# A minibinder against a DUF3168 domain-containing protein

The starting design was a helical minibinder of 94 residues, modelled with its second and third helices lying against a mostly helical surface of a DUF3168 domain-containing protein from Pseudomonadota. Every structure described here, and every gain, loss or tie in binding, was computed rather than measured.

Target sequence: MEEALVTLLLSDAALVALTGTRINWGRRPQDNSTVPAIALHRITGTRDYTMAGPSGLVESRVQADVYAGTYSAAKLTARALISAINGYDEAVSGVDFQRISVEGERDTNETESGGRYLYRCSIDLNIWHDE

Starting binder sequence: SEEEAIDLMERLIQEMADEASREGKRPVPARQMRNMARTLVDILGLEGLESEIGRRVRAHPAGYLSQYYPSLSDAELERILYEASRRVVRRFFQ

Co-folded model of the target and the binder:
Amino acid sequence: MEEALVTLLLSDAALVALTGTRINWGRRPQDNSTVPAIALHRITGTRDYTMAGPSGLVESRVQADVYAGTYSAAKLTARALISAINGYDEAVSGVDFQRISVEGERDTNETESGGRYLYRCSIDLNIWHDE
Amino acid sequence: SEEEAIDLMERLIQEMADEASREGKRPVPARQMRNMARTLVDILGLEGLESEIGRRVRAHPAGYLSQYYPSLSDAELERILYEASRRVVRRFFQ
Repeated sequence: MEEALVTLLLSDAALVALTGTRINWGRRPQDNSTVPAIALHRITGTRDYTMAGPSGLVESRVQADVYAGTYSAAKLTARALISAINGYDEAVSGVDFQRISVEGERDTNETESGGRYLYRCSIDLNIWHDE
Repeated sequence: SEEEAIDLMERLIQEMADEASREGKRPVPARQMRNMARTLVDILGLEGLESEIGRRVRAHPAGYLSQYYPSLSDAELERILYEASRRVVRRFFQ
């Protein structure tokens, strides 16, 4: 699922116009020359069960952290991310996404070493996919 | 409304690129066109037409579109994106 999600995001021309290839699991940018960027974090993965046993589906919670050097760039990138994945329900790289939904959004700020501000927008994703 | 601005942006980009294309055009995937239109409209609202981020973003989608409009240069597509954006500004962001 992790590689398929990155592949999906990198296929979106509008999002890539903002982030380039800077969409990675678990890593945040080190300076402004590497922003806007997206860091992805898998929070949970829960298998779905029916009365007949496992359904073959997984519900994954993912947090996407959008980093940018300005407030506007962070908001534009977060909106482009949401547009790229909200309601997505197709297969990518052999993973069948049943549905990707946006559950929440939060704005925060960080100060880098050296006193420079990075703006952060965190997006909570709920992802139903096959295993 | 925002959805009307996105609808107009999407339609203008398609119509202007189709009209300018000499041959070999292929339909752009609907989801990509919609996402592109939405992001361009968001830039108009948050930064304005003449922003540095607007210029940068128009250049990349122009390169993406060239695979669907092979008879148009990146520069021609970029001008189409700018002109579509300008018309949306006149109608929705005065």

Helix 2 of the binder supplied the polar contacts, reaching target residues S11, D12, A13, S83 and A84 at one end and R79 and S72 toward the other. Its T39 rested on target A14, and its I43 and L46 on target L76. Helix 3 lay across the target's A73, L76, A13 and V16 to L18. Each mutant was made from the best design so far, initially this one.

## The side of helix 3 and the end of helix 2

Binder I53, in helix 3, rested against target A73 and L76. Consider I53Q, which was predicted to worsen binding and was not kept. The glutamine only grazed target L18 and A73, and binder Q32 lost its hydrogen bond to the backbone of target S11. A polar amide was probably a poor replacement for a branched hydrocarbon on this nonpolar patch.

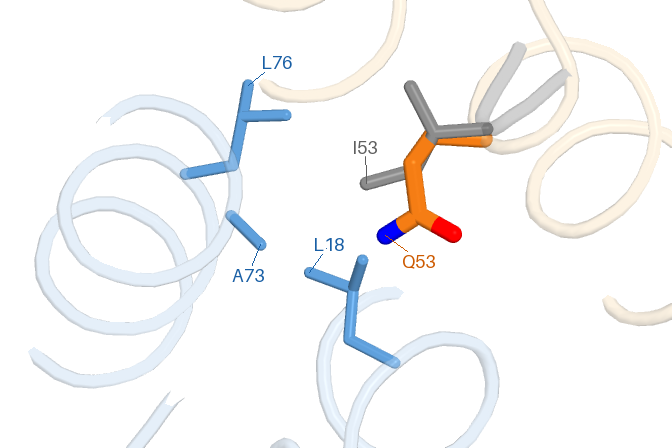
The I53Q substitution beside target L18, A73 and L76, with the old side chain in gray, the new one in orange and target residues in blue. The close-ups each come from a single predicted structure, whose polar contacts are dashed; the discussion ignores those that don't recur across predictions.

G45A added a methyl group at a helix 2 position that had no persistent contact with the target. Predicted binding held about level, and the glycine stayed. Alanine generally suits a helix better than glycine, but it did not engage the target either.

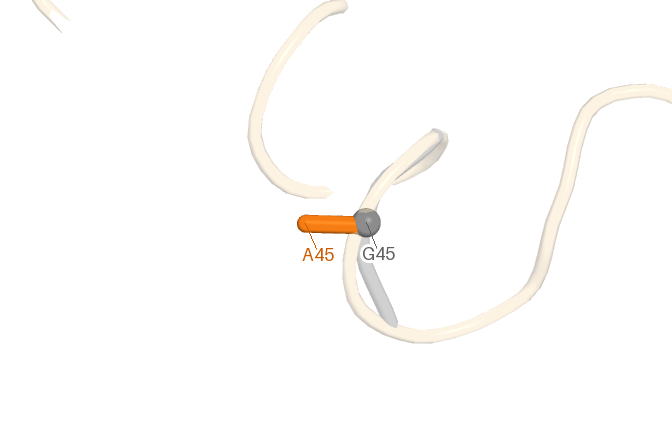
The G45A substitution, with no target residue near enough to draw.

H60S shortened a helix 3 side chain that lay over target A13, V16 and A17. In the model it amounted to a neutral substitution, and it was not adopted. Serine touched only A17, and binder Q32 lost its bond to target S11, which suggested that the ring's broader coverage was dispensable.

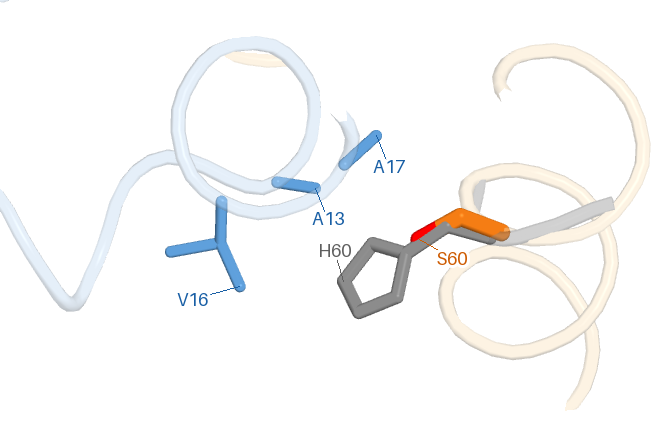
The H60S substitution with target A13, V16 and A17.

## The polar face of helix 2

D42N removed the charge from a binder residue that formed a salt bridge with target R79. Against the best design so far, the computed outcome was flat, so the aspartate remained. Asparagine hydrogen-bonded to R79, and a neutral polar partner apparently served that arginine about as well.

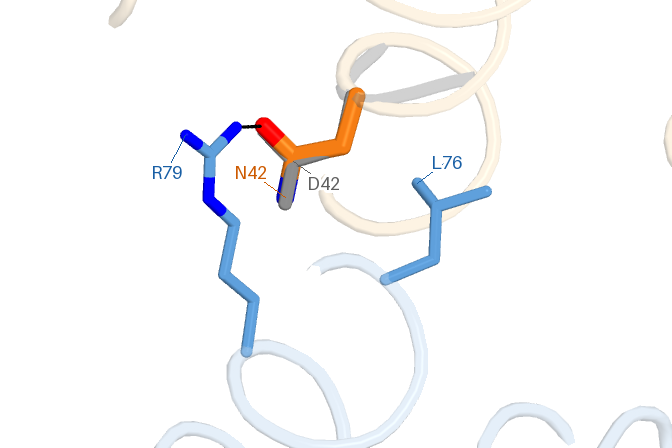
The D42N substitution with target L76 and R79.

The next mutant combined R31W, R38H and E47N. Binder R31 had bonded to the backbone of target A84 and leaned on Y88, R38 had brushed target S83, and E47 had touched and hydrogen-bonded to target S72. The combination sharply reduced predicted affinity and was dropped. The binder could no longer be placed reliably on the target. Losing polar anchors at both ends of the helix was a plausible cause, but no single substitution could be blamed.

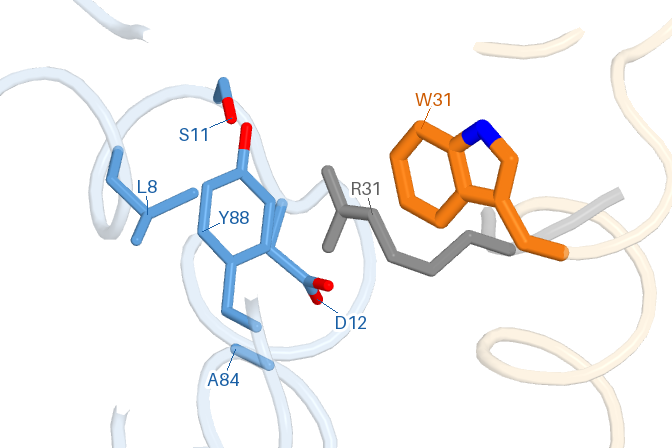
The R31W substitution, laid onto the earlier design's pose, with target L8, S11, D12, A84 and Y88.

Binder R38 had only a glancing contact with target S83. Consider R38T, which left predicted binding essentially alone and was not carried forward. Threonine likewise skimmed S83, while binder N35 gained a hydrogen bond to that serine. The long arginine seemed to have contributed little.

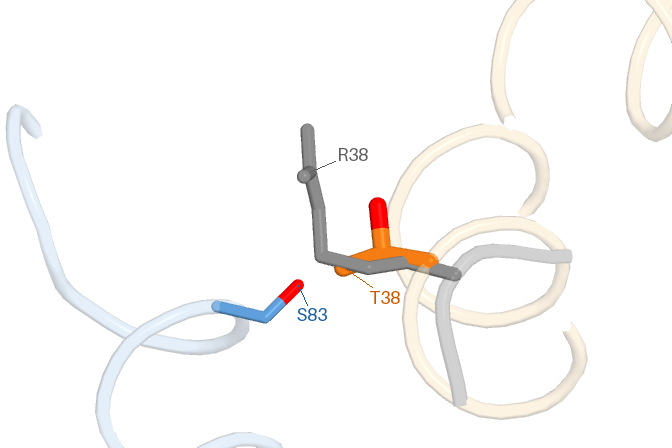
The R38T substitution with target S83.

N35H replaced a binder asparagine that hydrogen-bonded to target D12 and the backbone of S83 while nestling against that serine. Modelled binding worsened greatly, and the asparagine stayed. No well-defined complex emerged. The small amide had bridged two stretches of the target chain, and a larger ring probably could not reproduce that geometry.

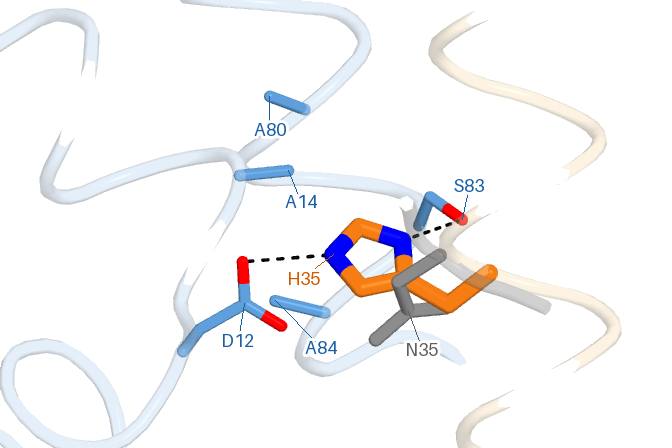
The N35H substitution among target D12, A14, A80, S83 and A84.

## Around target A13

H60M put a flexible chain in place of the binder ring that covered target A13, V16 and A17. It proved a large downgrade to predicted binding and was discarded. The binder's placement became uncertain, leaving no contacts to explain the loss. Since serine had been tolerated, the trouble more likely lay in what methionine added than in the missing ring.

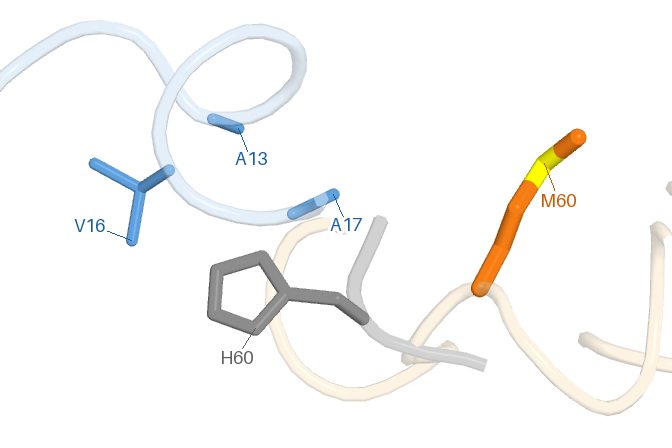
The H60M substitution, laid onto the earlier design's pose, with target A13, V16 and A17.

Y64L changed a helix 3 tyrosine that sat against target A13. Compared with the best design so far, the computed outcome was negative, and the tyrosine was retained. Leucine still reached A13, binder N35 gained a bond to target S83, and binder D42 settled against target R79. However, binder Q32 lost its bonds to the backbone of target S11 and A13, which may have outweighed those gains.

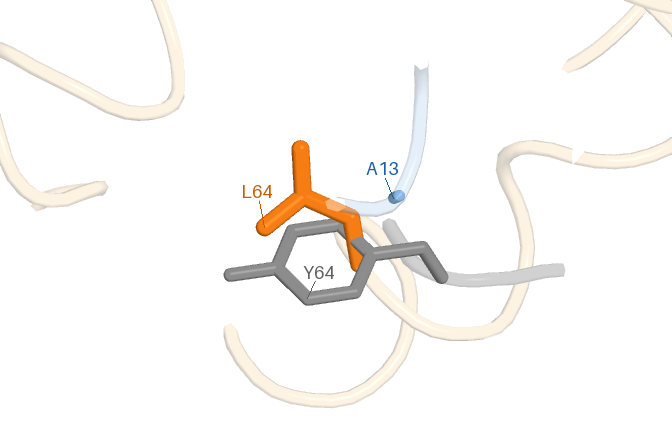
The Y64L substitution with target A13.

Q32G removed the binder side chain that made those same backbone bonds to target S11 and A13. The change was strongly affinity-reducing in the prediction and was not kept. The model found no dependable binding arrangement. Glycine has no side chain to make such bonds and also tends to loosen helices, so either effect could have mattered.

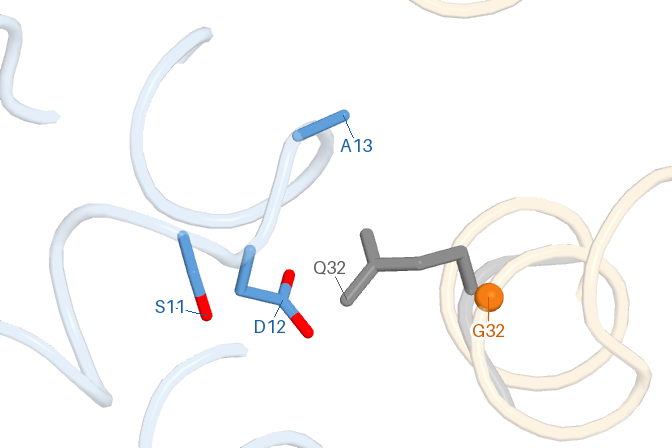
The Q32G substitution, laid onto the earlier design's pose, with target S11, D12 and A13.

## Around target L76

G45A, L46M and S85N came together in one mutant. Binder L46 had touched target L76, whereas G45 and the binder's S85, in helix 4, had no lasting target contact. Consider this combination, which was predicted to improve binding and became the best design so far, with all three substitutions carried forward.

M46 spread across target S72, K75 and L76, while A45 and N85 stayed out of the interface. Methionine's longer reach was a plausible explanation, especially as G45A alone had been neutral, but L46M was never tested by itself.

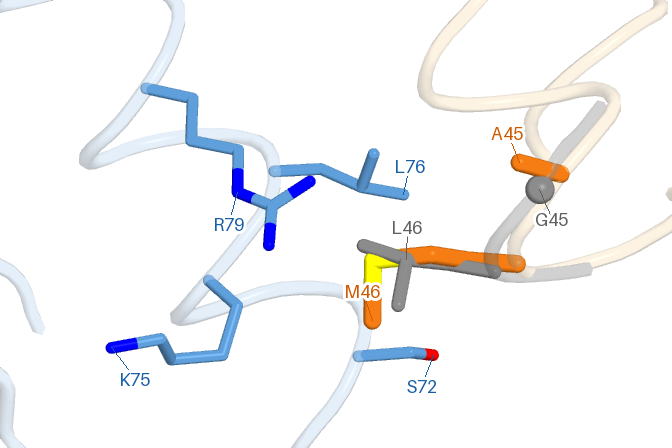
The L46M and G45A substitutions with target S72, K75, L76 and R79.

## Along target A14 to L18

The following mutant carried R38S, T39W and H60W. In the updated design, binder R38 grazed target S83, T39 sat on A14, and H60 lay against A17. Predicted binding worsened markedly, and none of the three was kept. The complex had no trustworthy orientation. Two tryptophans may have been too bulky for this alanine-rich surface, although the individual effects could not be separated.

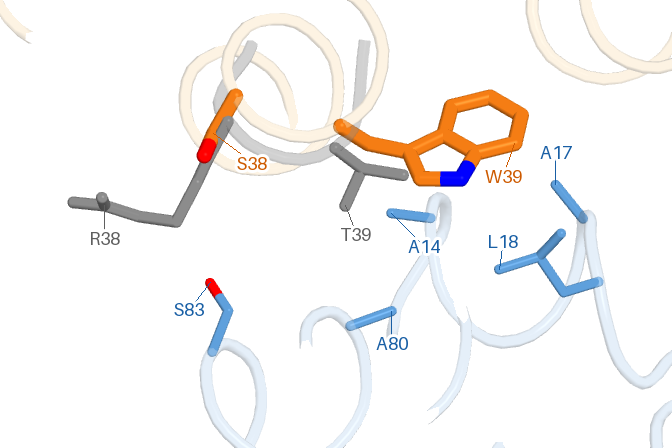
The T39W and R38S substitutions with target A14, A17, L18, A80 and S83.

M9F, V57Y and H60F were made together. Binder M9, in helix 1, had no regular target contact, V57 touched target A17 and L18, and H60 touched A17. The set was a major downgrade to computed binding and was set aside.

F9 remained off the interface, Y57 met target A14 and A17 but not L18, and F60 met A13 and A17. Binder Q32 also gained a hydrogen bond and close contact with target D12, and binder M36 reached target A13. These added contacts did not explain the decline, though the rings may have disturbed the fit of helix 3.

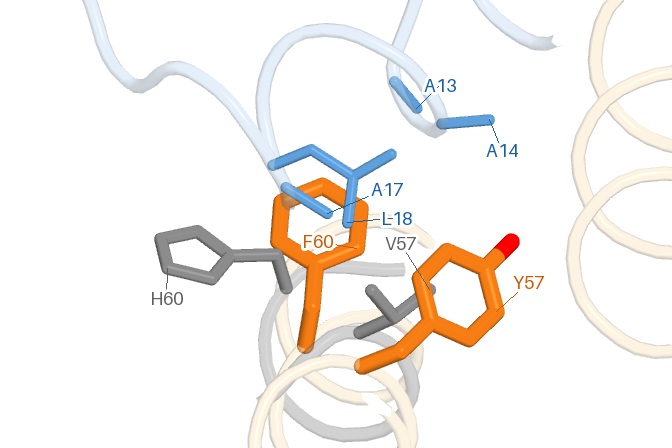
The V57Y and H60F substitutions with target A13, A14, A17 and L18.

## Opposite target R79

D42L replaced the binder aspartate that now both lay against target R79 and formed a salt bridge with it. Against the best design so far, the computed outcome was strongly negative, so D42 stayed. No convincing docked position remained. Leucine is similar in size to the asparagine tolerated earlier but cannot hydrogen-bond through its side chain, which suggested that R79 needed a polar partner.

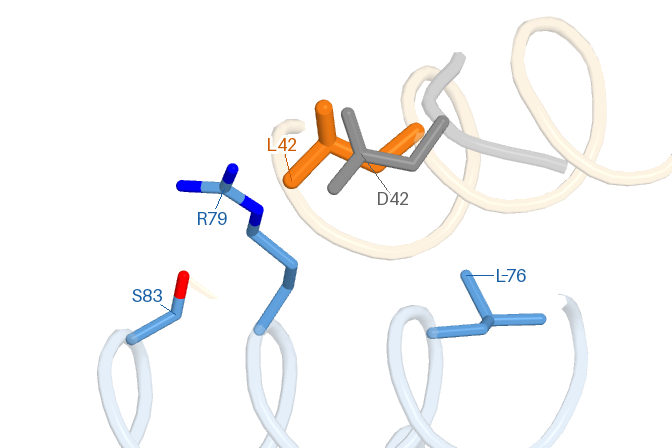
The D42L substitution with target L76, R79 and S83.

Another mutant joined R31A, D42I and E47I. Binder R31 had been bonding to the backbone of target S83, A84 and N86, D42 had paired with R79, and E47 had bonded to S72. Together the substitutions greatly reduced predicted affinity and were rejected. The binding mode was left unresolved. Removing so much polar chemistry was a likely cause, consistent with D42L, though each substitution's share was unknown.

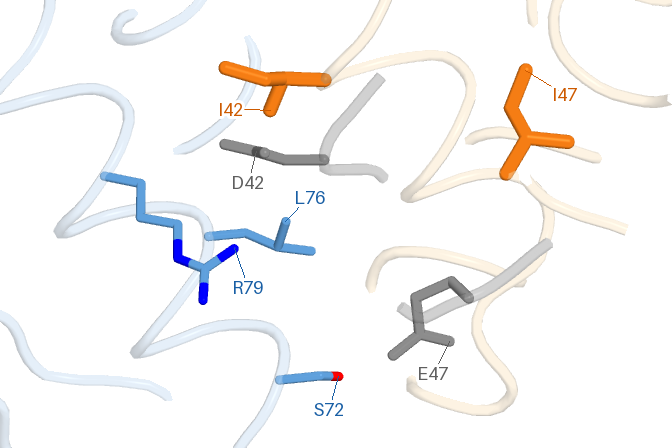
The D42I and E47I substitutions, laid onto the earlier design's pose, with target S72, L76 and R79.

## Helix 3 beside target A17

Binder P61 made only faint contact with target A17. Consider P61L, which was predicted to improve binding and was kept. Leucine settled against both A13 and A17 of the target. It probably covered their methyl groups more fully, and replacing proline may also have eased the helix backbone.

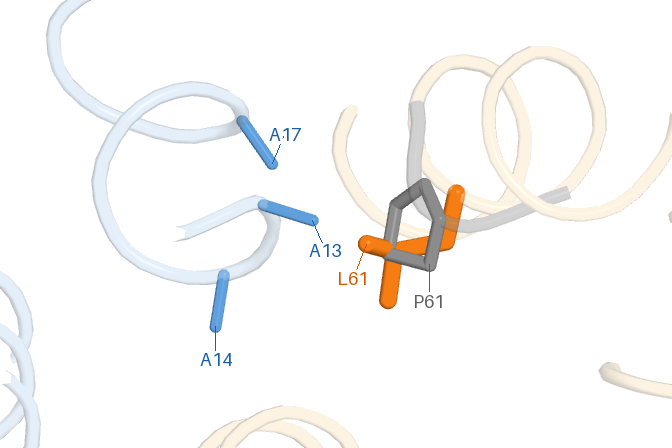
The P61L substitution with target A13, A14 and A17.

## The whole interface

The best design overall carried G45A, L46M, P61L and S85N. Its predicted binding was far better than that of the start, and its interface was modelled with confidence, including a salt bridge from binder E2 to target R79.

Final binder sequence: SEEEAIDLMERLIQEMADEASREGKRPVPARQMRNMARTLVDILAMEGLESEIGRRVRAHLAGYLSQYYPSLSDAELERILYEANRRVVRRFFQ

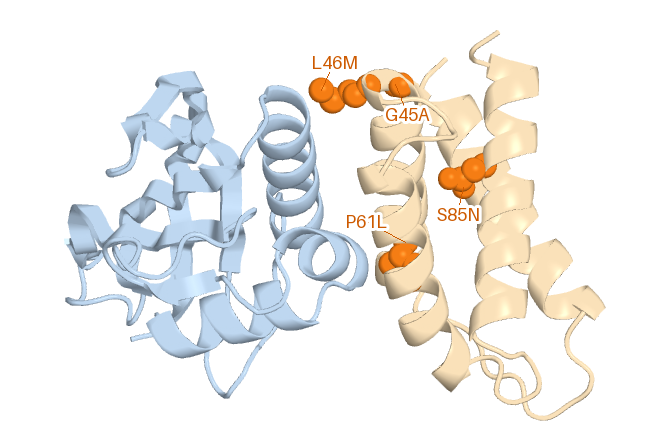
The final complex, with the target in pale blue, the binder in pale orange and the side chains that differ from the start as orange spheres.

On binder helix 2, the predictions favored keeping the amides of Q32 and N35 against the target's S11 to A13 stretch and S83, with a polar residue, charged or not, at position 42 facing target R79. Binder R31 and E47 also supplied hydrogen bonds, but were changed only in combinations. Beside this polar face, the predictions favored nonpolar cover: I53 on target A73 and L76, L61 on A13 and A17, the ring of Y64 on A13 and, less certainly, M46 across S72, K75 and L76.

They tolerated threonine at binder position 38 and serine at 60. They disfavored glycine at 32, histidine at 35, leucine at 42 or 64, glutamine at 53, methionine at 60, and combinations that placed bulky aromatic rings against the target's alanine-rich A13 to L18 stretch.